# Recognition of a JAB Domain by a Minibinder

The target was a JAB domain-containing protein from Bacillaceae. Its binding site combined a largely hydrophobic helical face with a second helix, neighboring strands and loops offering polar groups.

Target sequence: MIFLSNNNGKLKISDHALQTMLGYRQIGKKDLEAGGILVGRWILDSNDVVVDDVSTPMPNDIRKRCFFKRNQKEHQQFLLQKWIESNGTQNYLGEWHTHPEPSPTPSPHDRKEWKRIIKEITGVDRLFFIIVGTEKIKAWEVSSLNGKIITLTLMERS

Starting binder, 69 residues: HPGAKEILVVIVSKYGNPAAGSIFDYDDEGTRKAEAIQEKYKGDPDYTVEVSYFRNFYEFVNILRRLSQ

Modelled complex:
């Protein structure tokens, strides 16, 4: 699954990361919001980005129908393991979560959190955020320069 | 409000490559565990041990990014 980024780069979601997130869709009315972090690579000398893996709901996460708050330490352990295994080439790229509606849109809370996160991360010009609806997956990027949130265009669905 | 507690991360590198990592609470036990790891590799030129402190997830991310450079 490939999205067009604002800077003529591409955001590629690996098949593994995609199938992992799809497994958490809120199809049932009692299904709780799921989420995690995006882990992957900024491609050298390119605007392209690859999401290699994602973290998933952990035992101490707070999960409600429309709210997800990851446990810091459990998801830090996931990131640390991926970073070691990749010899430091895989890093945090942003975050994902699910929505119970077919075509997801970010809530006011989502937008506020994304703008806060981009101010706390250093050394990147943008971050990526994915929302998994019941029918569609959508992605956004947030600029470190101005905090602007841009909806990314899906390129590889016919 | 989870995630306000101070945390230690300990990174062991061999020949400049990440080899192991641990995350501990910033308390007497966590500090003792971090010091034990530093002592295990003390004087071994093949290894470096970095101990870093952070208060939230994003400070942790920034530590890992700095070490990737």

The binder's second helix supplied most of the interface, running from target Arg70 and Tyr92 toward Trp83. All structures and binding effects described here came from computation rather than experiment. Each variant was made from the incumbent, the best design so far, and its mutations were kept only if it displaced that design.

## S22M and D25W

Both mutations lay in the binder's second strand, where Ser22 grazed target Leu80 and Asp25 formed a salt bridge with target Lys73. Predicted affinity weakened. Met22 still only brushed Leu80, while Trp25 rested against Lys73. Losing the charge pair or adding bulk could have contributed, but the variant did not separate these effects.

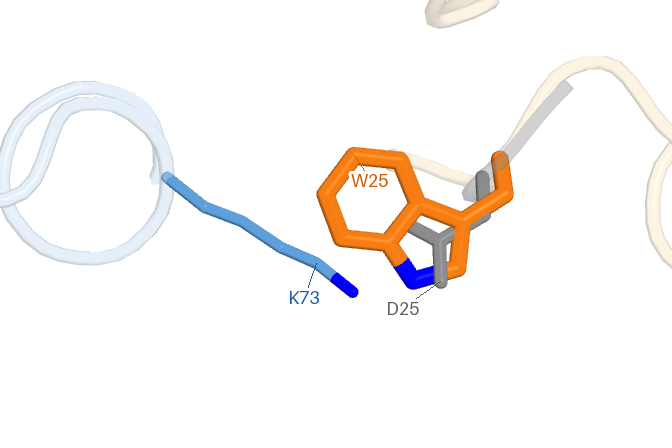
D25W beside target Lys73, with the old side chain in gray, the new one in orange and the target in blue. Only one of the repeated predictions is pictured each time, with dashes for its possible hydrogen bonds; some don't hold up in repeat predictions, and the text doesn't count them.

## Y58D

Binder Tyr58, in the second helix, hydrogen-bonded to target Arg70 and Glu95 and lay against Tyr92, Ile117, Glu120 and Ile121. Mutation to aspartate badly hurt predicted binding, and no reliable bound arrangement emerged. A short carboxylate probably could not fill the ring's space, and may have been repelled by the nearby glutamates.

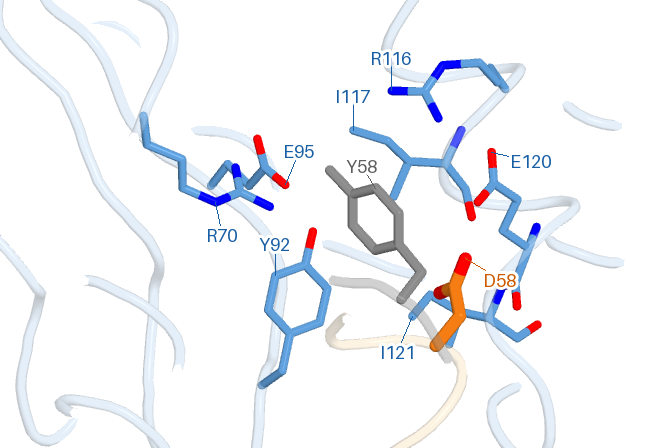
Y58D laid onto the incumbent's pose, among target Arg70, Tyr92, Glu95 and Glu120.

## F57R and L64F

Binder Phe57 nestled among target Ile37, Arg70, Gln72, His75, Gln76 and Tyr92, while Leu64, two turns along the helix, met Leu79, Leu80 and Trp83. With arginine and phenylalanine in their respective places, modelled engagement waned sharply. The binder could not be placed with confidence, so burial of a charge and crowding by a larger ring both remained possible causes.

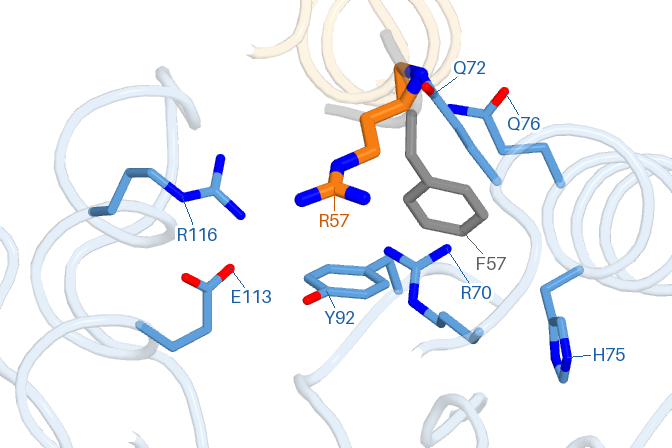
F57R with target Arg70, Gln72, His75, Gln76 and Tyr92.

## Y58F

This mutation removed only the hydroxyl through which binder Tyr58 bonded to target Arg70 and Glu95. In predicted binding, the variant greatly underperformed the incumbent. Phe58 kept the ring's packing partners but lost the hydrogen bonds, and binder Phe54 left target Gln76. Hydrophobic fit alone was apparently insufficient where these charged groups needed a polar partner.

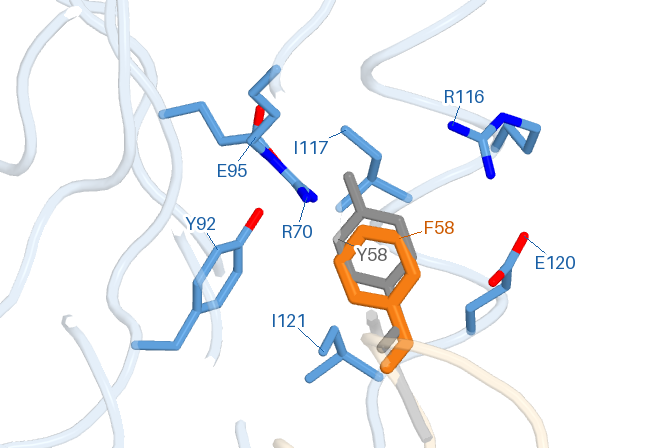
Y58F with target Arg70, Tyr92, Glu95, Ile117 and Ile121.

## F57E

Glutamate replaced binder Phe57 in the pocket lined by target Ile37, His75 and Tyr92. The mutation weakened computed binding. Glu57 formed a salt bridge with target Arg70, but it lost those lining residues and approached the like charge of Glu95. The new ion pair seemingly did not repay the lost packing and added repulsion.

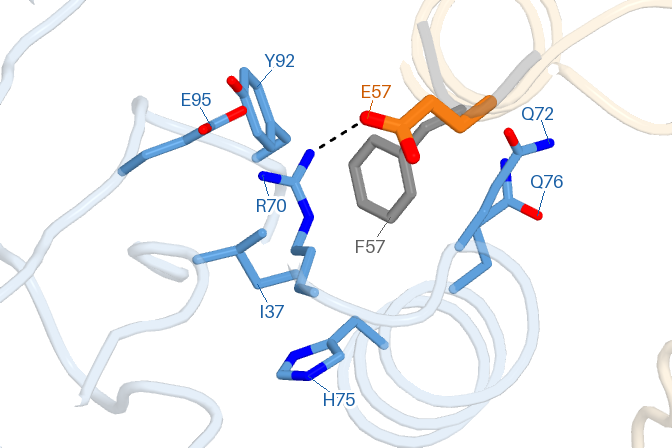
F57E with target Ile37, Arg70, His75, Tyr92 and Glu95.

## D25S and F57Y

Serine replaced binder Asp25, the partner of target Lys73, and a hydroxyl was added to the pocket-filling Phe57. Recognition was predicted to deteriorate severely. Ser25 made no lasting contact, while Tyr57 kept the ring's neighbors but lost a backbone hydrogen bond with target Gln72. The pocket may have accommodated the longer, more polar ring poorly, although this pair alone could not establish that.

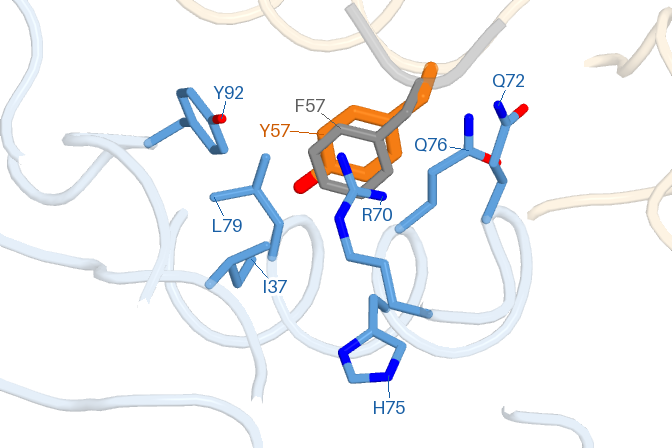
F57Y with target Ile37, Gln72, His75, Leu79 and Tyr92.

## D25S

Here the binder's salt bridge to target Lys73 was removed on its own. Predicted affinity stayed about as it was, and the starting design remained the incumbent. Ser25 only skimmed Lys73, and binder Pro18 lost contact with target Ile84. The bridge thus appeared dispensable, as solvent-exposed ion pairs often are, which pointed to F57Y as the main liability in the preceding variant.

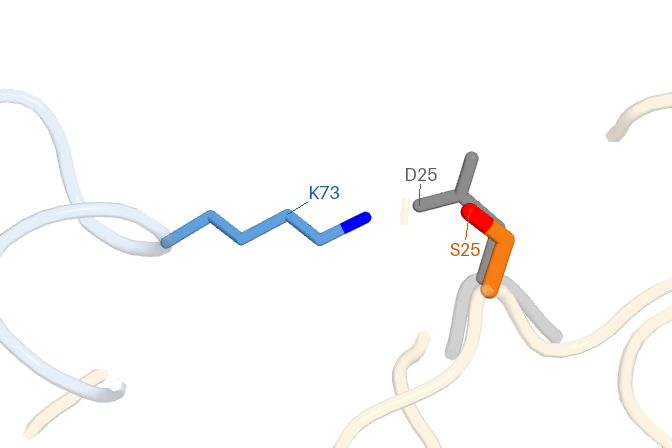
D25S beside target Lys73.

## G21S

Binder Gly21, in the second strand, made only glancing contact with target Leu80 and Ile84. Introducing serine hurt modelled binding greatly. Ser21 packed against both residues, but binder Pro18, Phe54 and Leu64 lost their respective contacts with target Ile84, Gln76 and Leu80. Even a small side chain may have wedged the surfaces apart where glycine allowed a close approach.

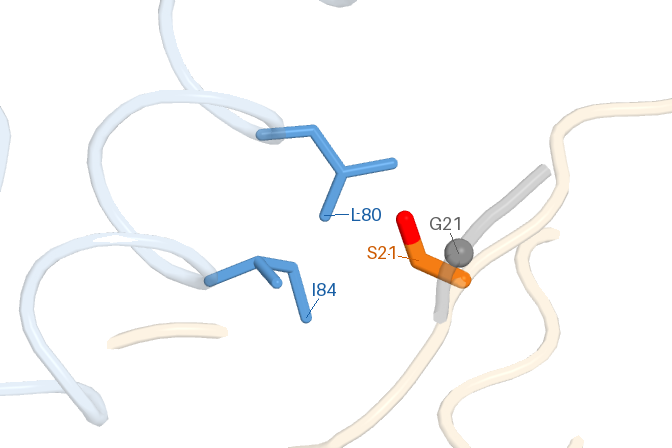
G21S with target Leu80 and Ile84.

## F57E and Y58F

These mutations together removed the binder's ring from the target His75 pocket and its hydroxyl from Arg70 and Glu95. Computed engagement fell steeply. Glu57 paired with target Arg70 and Arg116 but lay near the negative Glu120, and Phe58 packed without hydrogen bonding. Elsewhere, backbone bonds appeared with target Gln72 and Gln77 while contacts around Trp83 were lost. The binder had probably shifted, and its new polar contacts did not compensate.

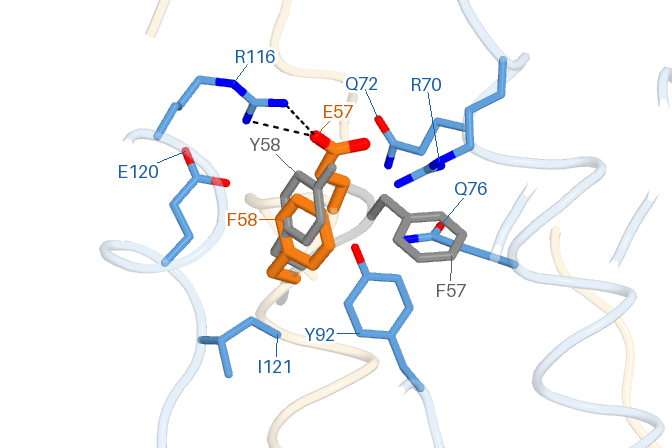
F57E and Y58F with target Arg70, Tyr92, Arg116 and Glu120.

## G21A and S68K

Alanine replaced binder Gly21 near target Leu80 and Ile84, and lysine replaced Ser68, which hydrogen-bonded to target Trp83 and the Gly88 backbone. Predicted binding fell far short of the incumbent's, with no dependable model of the complex. Both mutations added bulk where small residues approached the target, so either might have obstructed the fit.

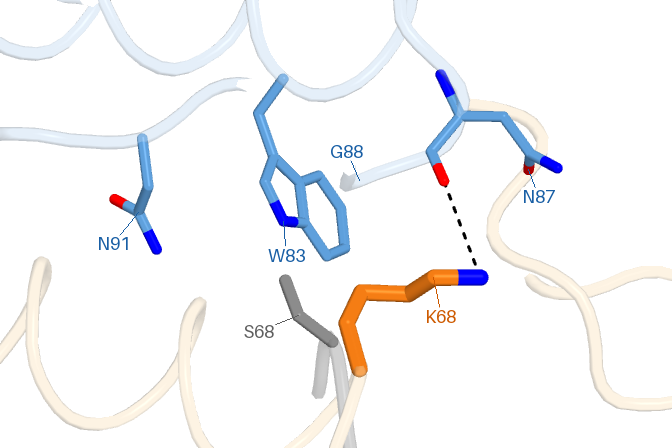
S68K with target Trp83, Asn87, Gly88 and Asn91.

## F57V and F60R

This variant replaced two rings of the binder helix: Phe57 in its pocket, and Phe60 against target Gln76, Leu79 and Leu80. The pair weakened predicted binding. Val57 reached only Gln72 and Gln76, while Arg60 hydrogen-bonded to Gln76 but abandoned the leucines. Reduced hydrophobic coverage was the likely cost, though it could not be apportioned between the mutations.

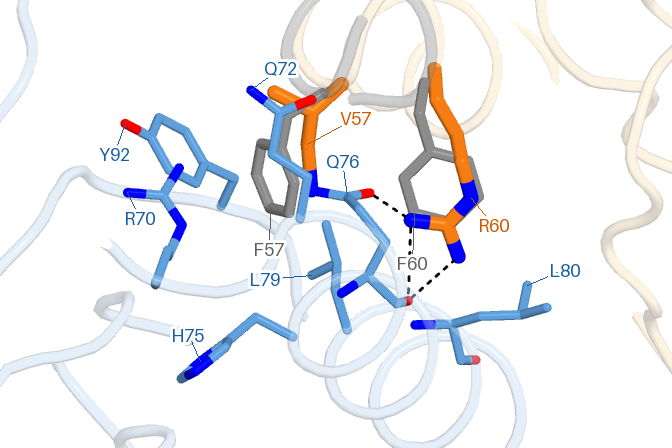
F57V and F60R with target Gln72, Gln76, Leu79 and Leu80.

## N62T

Binder Asn62 touched target Ile121 and hydrogen-bonded to the Glu120 backbone and to both backbone and side chain of Thr122. With threonine there, modelled recognition deteriorated. Thr62 kept only packing and a backbone bond with Thr122, and binder Arg65 moved its hydrogen bond from Thr122 to Gly123. The shorter, branched residue probably could not span this segment as the amide had.

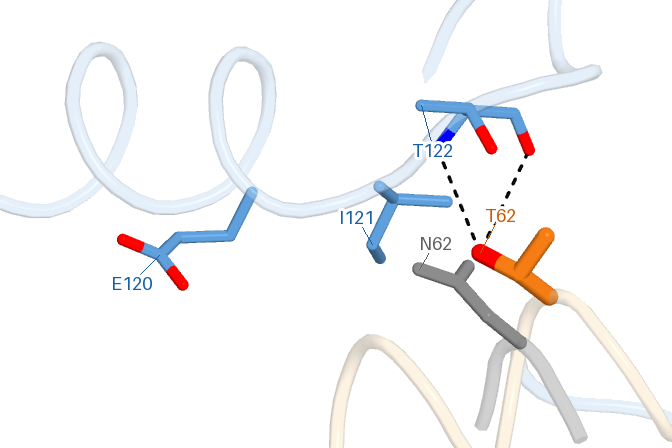
N62T with target Glu120, Ile121 and Thr122.

## R65P

Binder Arg65 bonded to the backbone of target Thr122 and lay along Gly123 and Val124. Mutation to proline greatly reduced predicted affinity and left the binding geometry uncertain. Proline cannot donate that hydrogen bond, and it may also have distorted the helix.

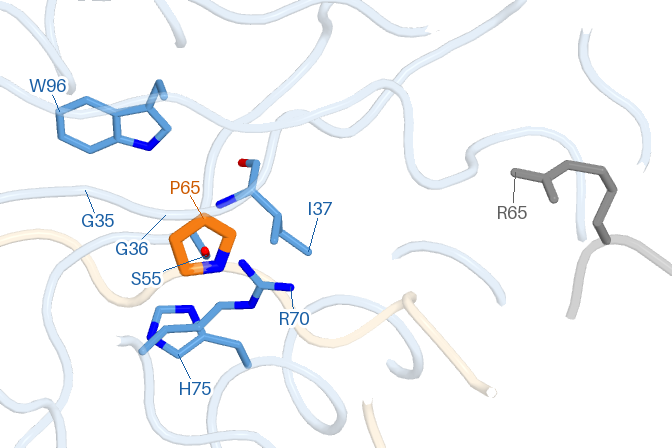
R65P laid onto the incumbent's pose, with target Ile37, Arg70, His75 and Trp96.

## R65K

Lysine preserved the charge of binder Arg65 beside the target's Thr122 to Val124 loop. The mutation severely hurt computed binding, and again no trustworthy pose was found. Because lysine suits helices, the result suggested a need for arginine's reach and flat, hydrogen-bonding guanidinium group, which proline also lacked.

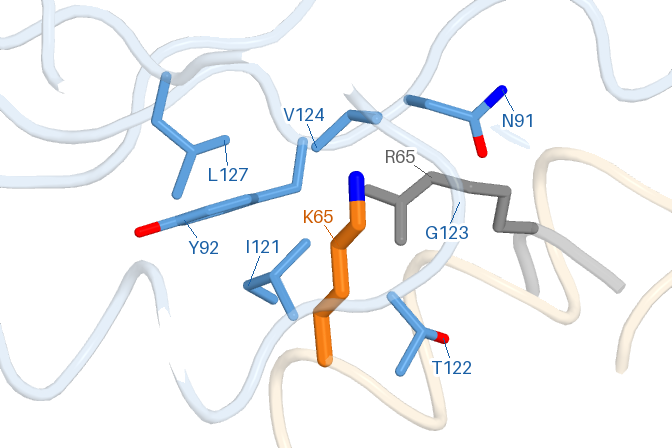
R65K laid onto the incumbent's pose, near target Tyr92, Thr122, Gly123 and Val124.

## P2R

Binder Pro2, in the N-terminal loop, had no persistent contact with the target. With arginine in its place, predicted engagement intensified, and the variant became the incumbent. Arg2 made no persistent contact either, so the contacts at this position did not explain the gain.

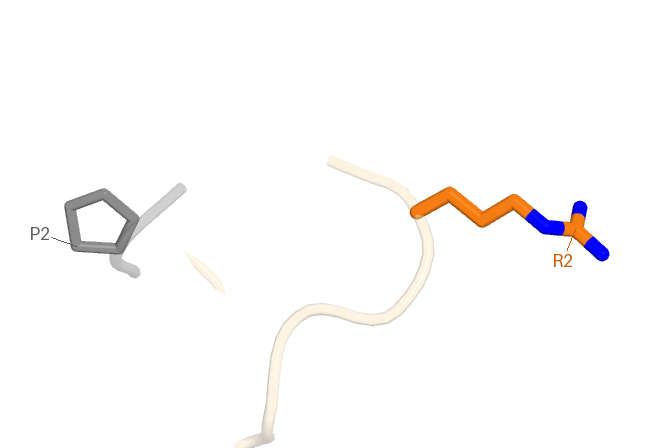
P2R with the old binder laid onto the new pose and no target residue near enough to draw.

## P18I and F54S

In the incumbent carrying P2R, loop residue Pro18 touched target Trp83, Ile84 and Asn87, while Phe54, in the third strand, touched target Gln76. With isoleucine and serine at these positions, the variant outperformed the incumbent in predicted binding and replaced it.

Ile18 kept proline's partners and added a backbone hydrogen bond with Asn87, whereas Ser54 had no stable contact. Binder Glu6, Leu8 and Val10 now engaged target Gln76, Leu80 and Trp83, respectively. Binder Ile11 left Trp83, Ser68 lost its hydrogen bond to that residue, and Arg65 lost one that the incumbent had made to the Tyr92 backbone. Replacing proline may have freed the loop to hydrogen-bond, and removing the ring may have let the first strand settle differently, but neither mutation was tested alone.

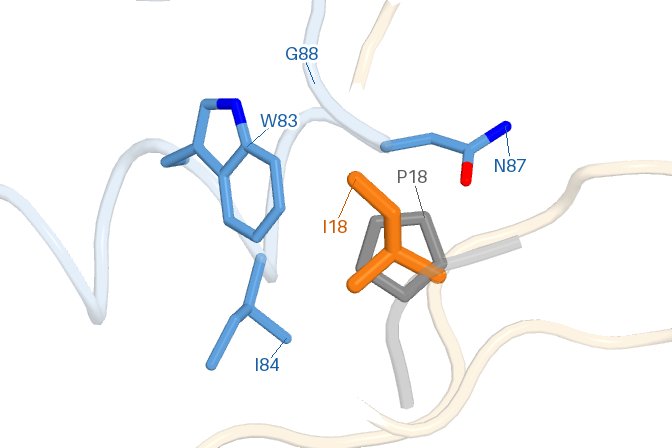
P18I with target Trp83, Ile84, Asn87 and Gly88.

## The Resulting Complex

The best design overall carried P2R, P18I and F54S. It was predicted to bind far better than the starting design, with a confidently modelled interface.

Final sequence: HRGAKEILVVIVSKYGNIAAGSIFDYDDEGTRKAEAIQEKYKGDPDYTVEVSYSRNFYEFVNILRRLSQ

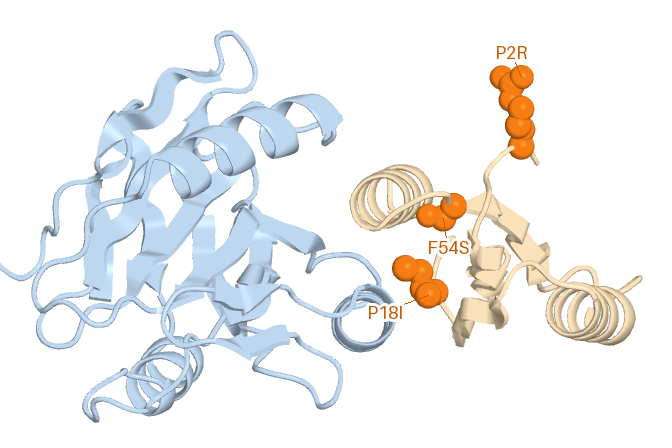
The final complex, with the target in pale blue, the binder in pale orange and the side chains from P2R, P18I and F54S as orange spheres.

## What the Target Asked of a Binder

The predictions favored keeping the binder's second helix intact: phenylalanine at 57 to fill the pocket, tyrosine at 58 to bond with target Arg70 and Glu95, and asparagine at 62 and arginine at 65 to hold the backbone around target Thr122. Binder Phe60, Val61, Leu64 and Leu67 covered the hydrophobic surface, and the small Ser68 met target Gly88, although none of these was tested singly.

Outside the helix, the predictions favored glycine at 21, arginine at 2, and isoleucine at 18 together with serine at 54, while the salt bridge at 25 appeared optional. They disfavored a side chain at 21, a charge or probably an added hydroxyl at 57, and even such conservative mutations as Y58F and R65K.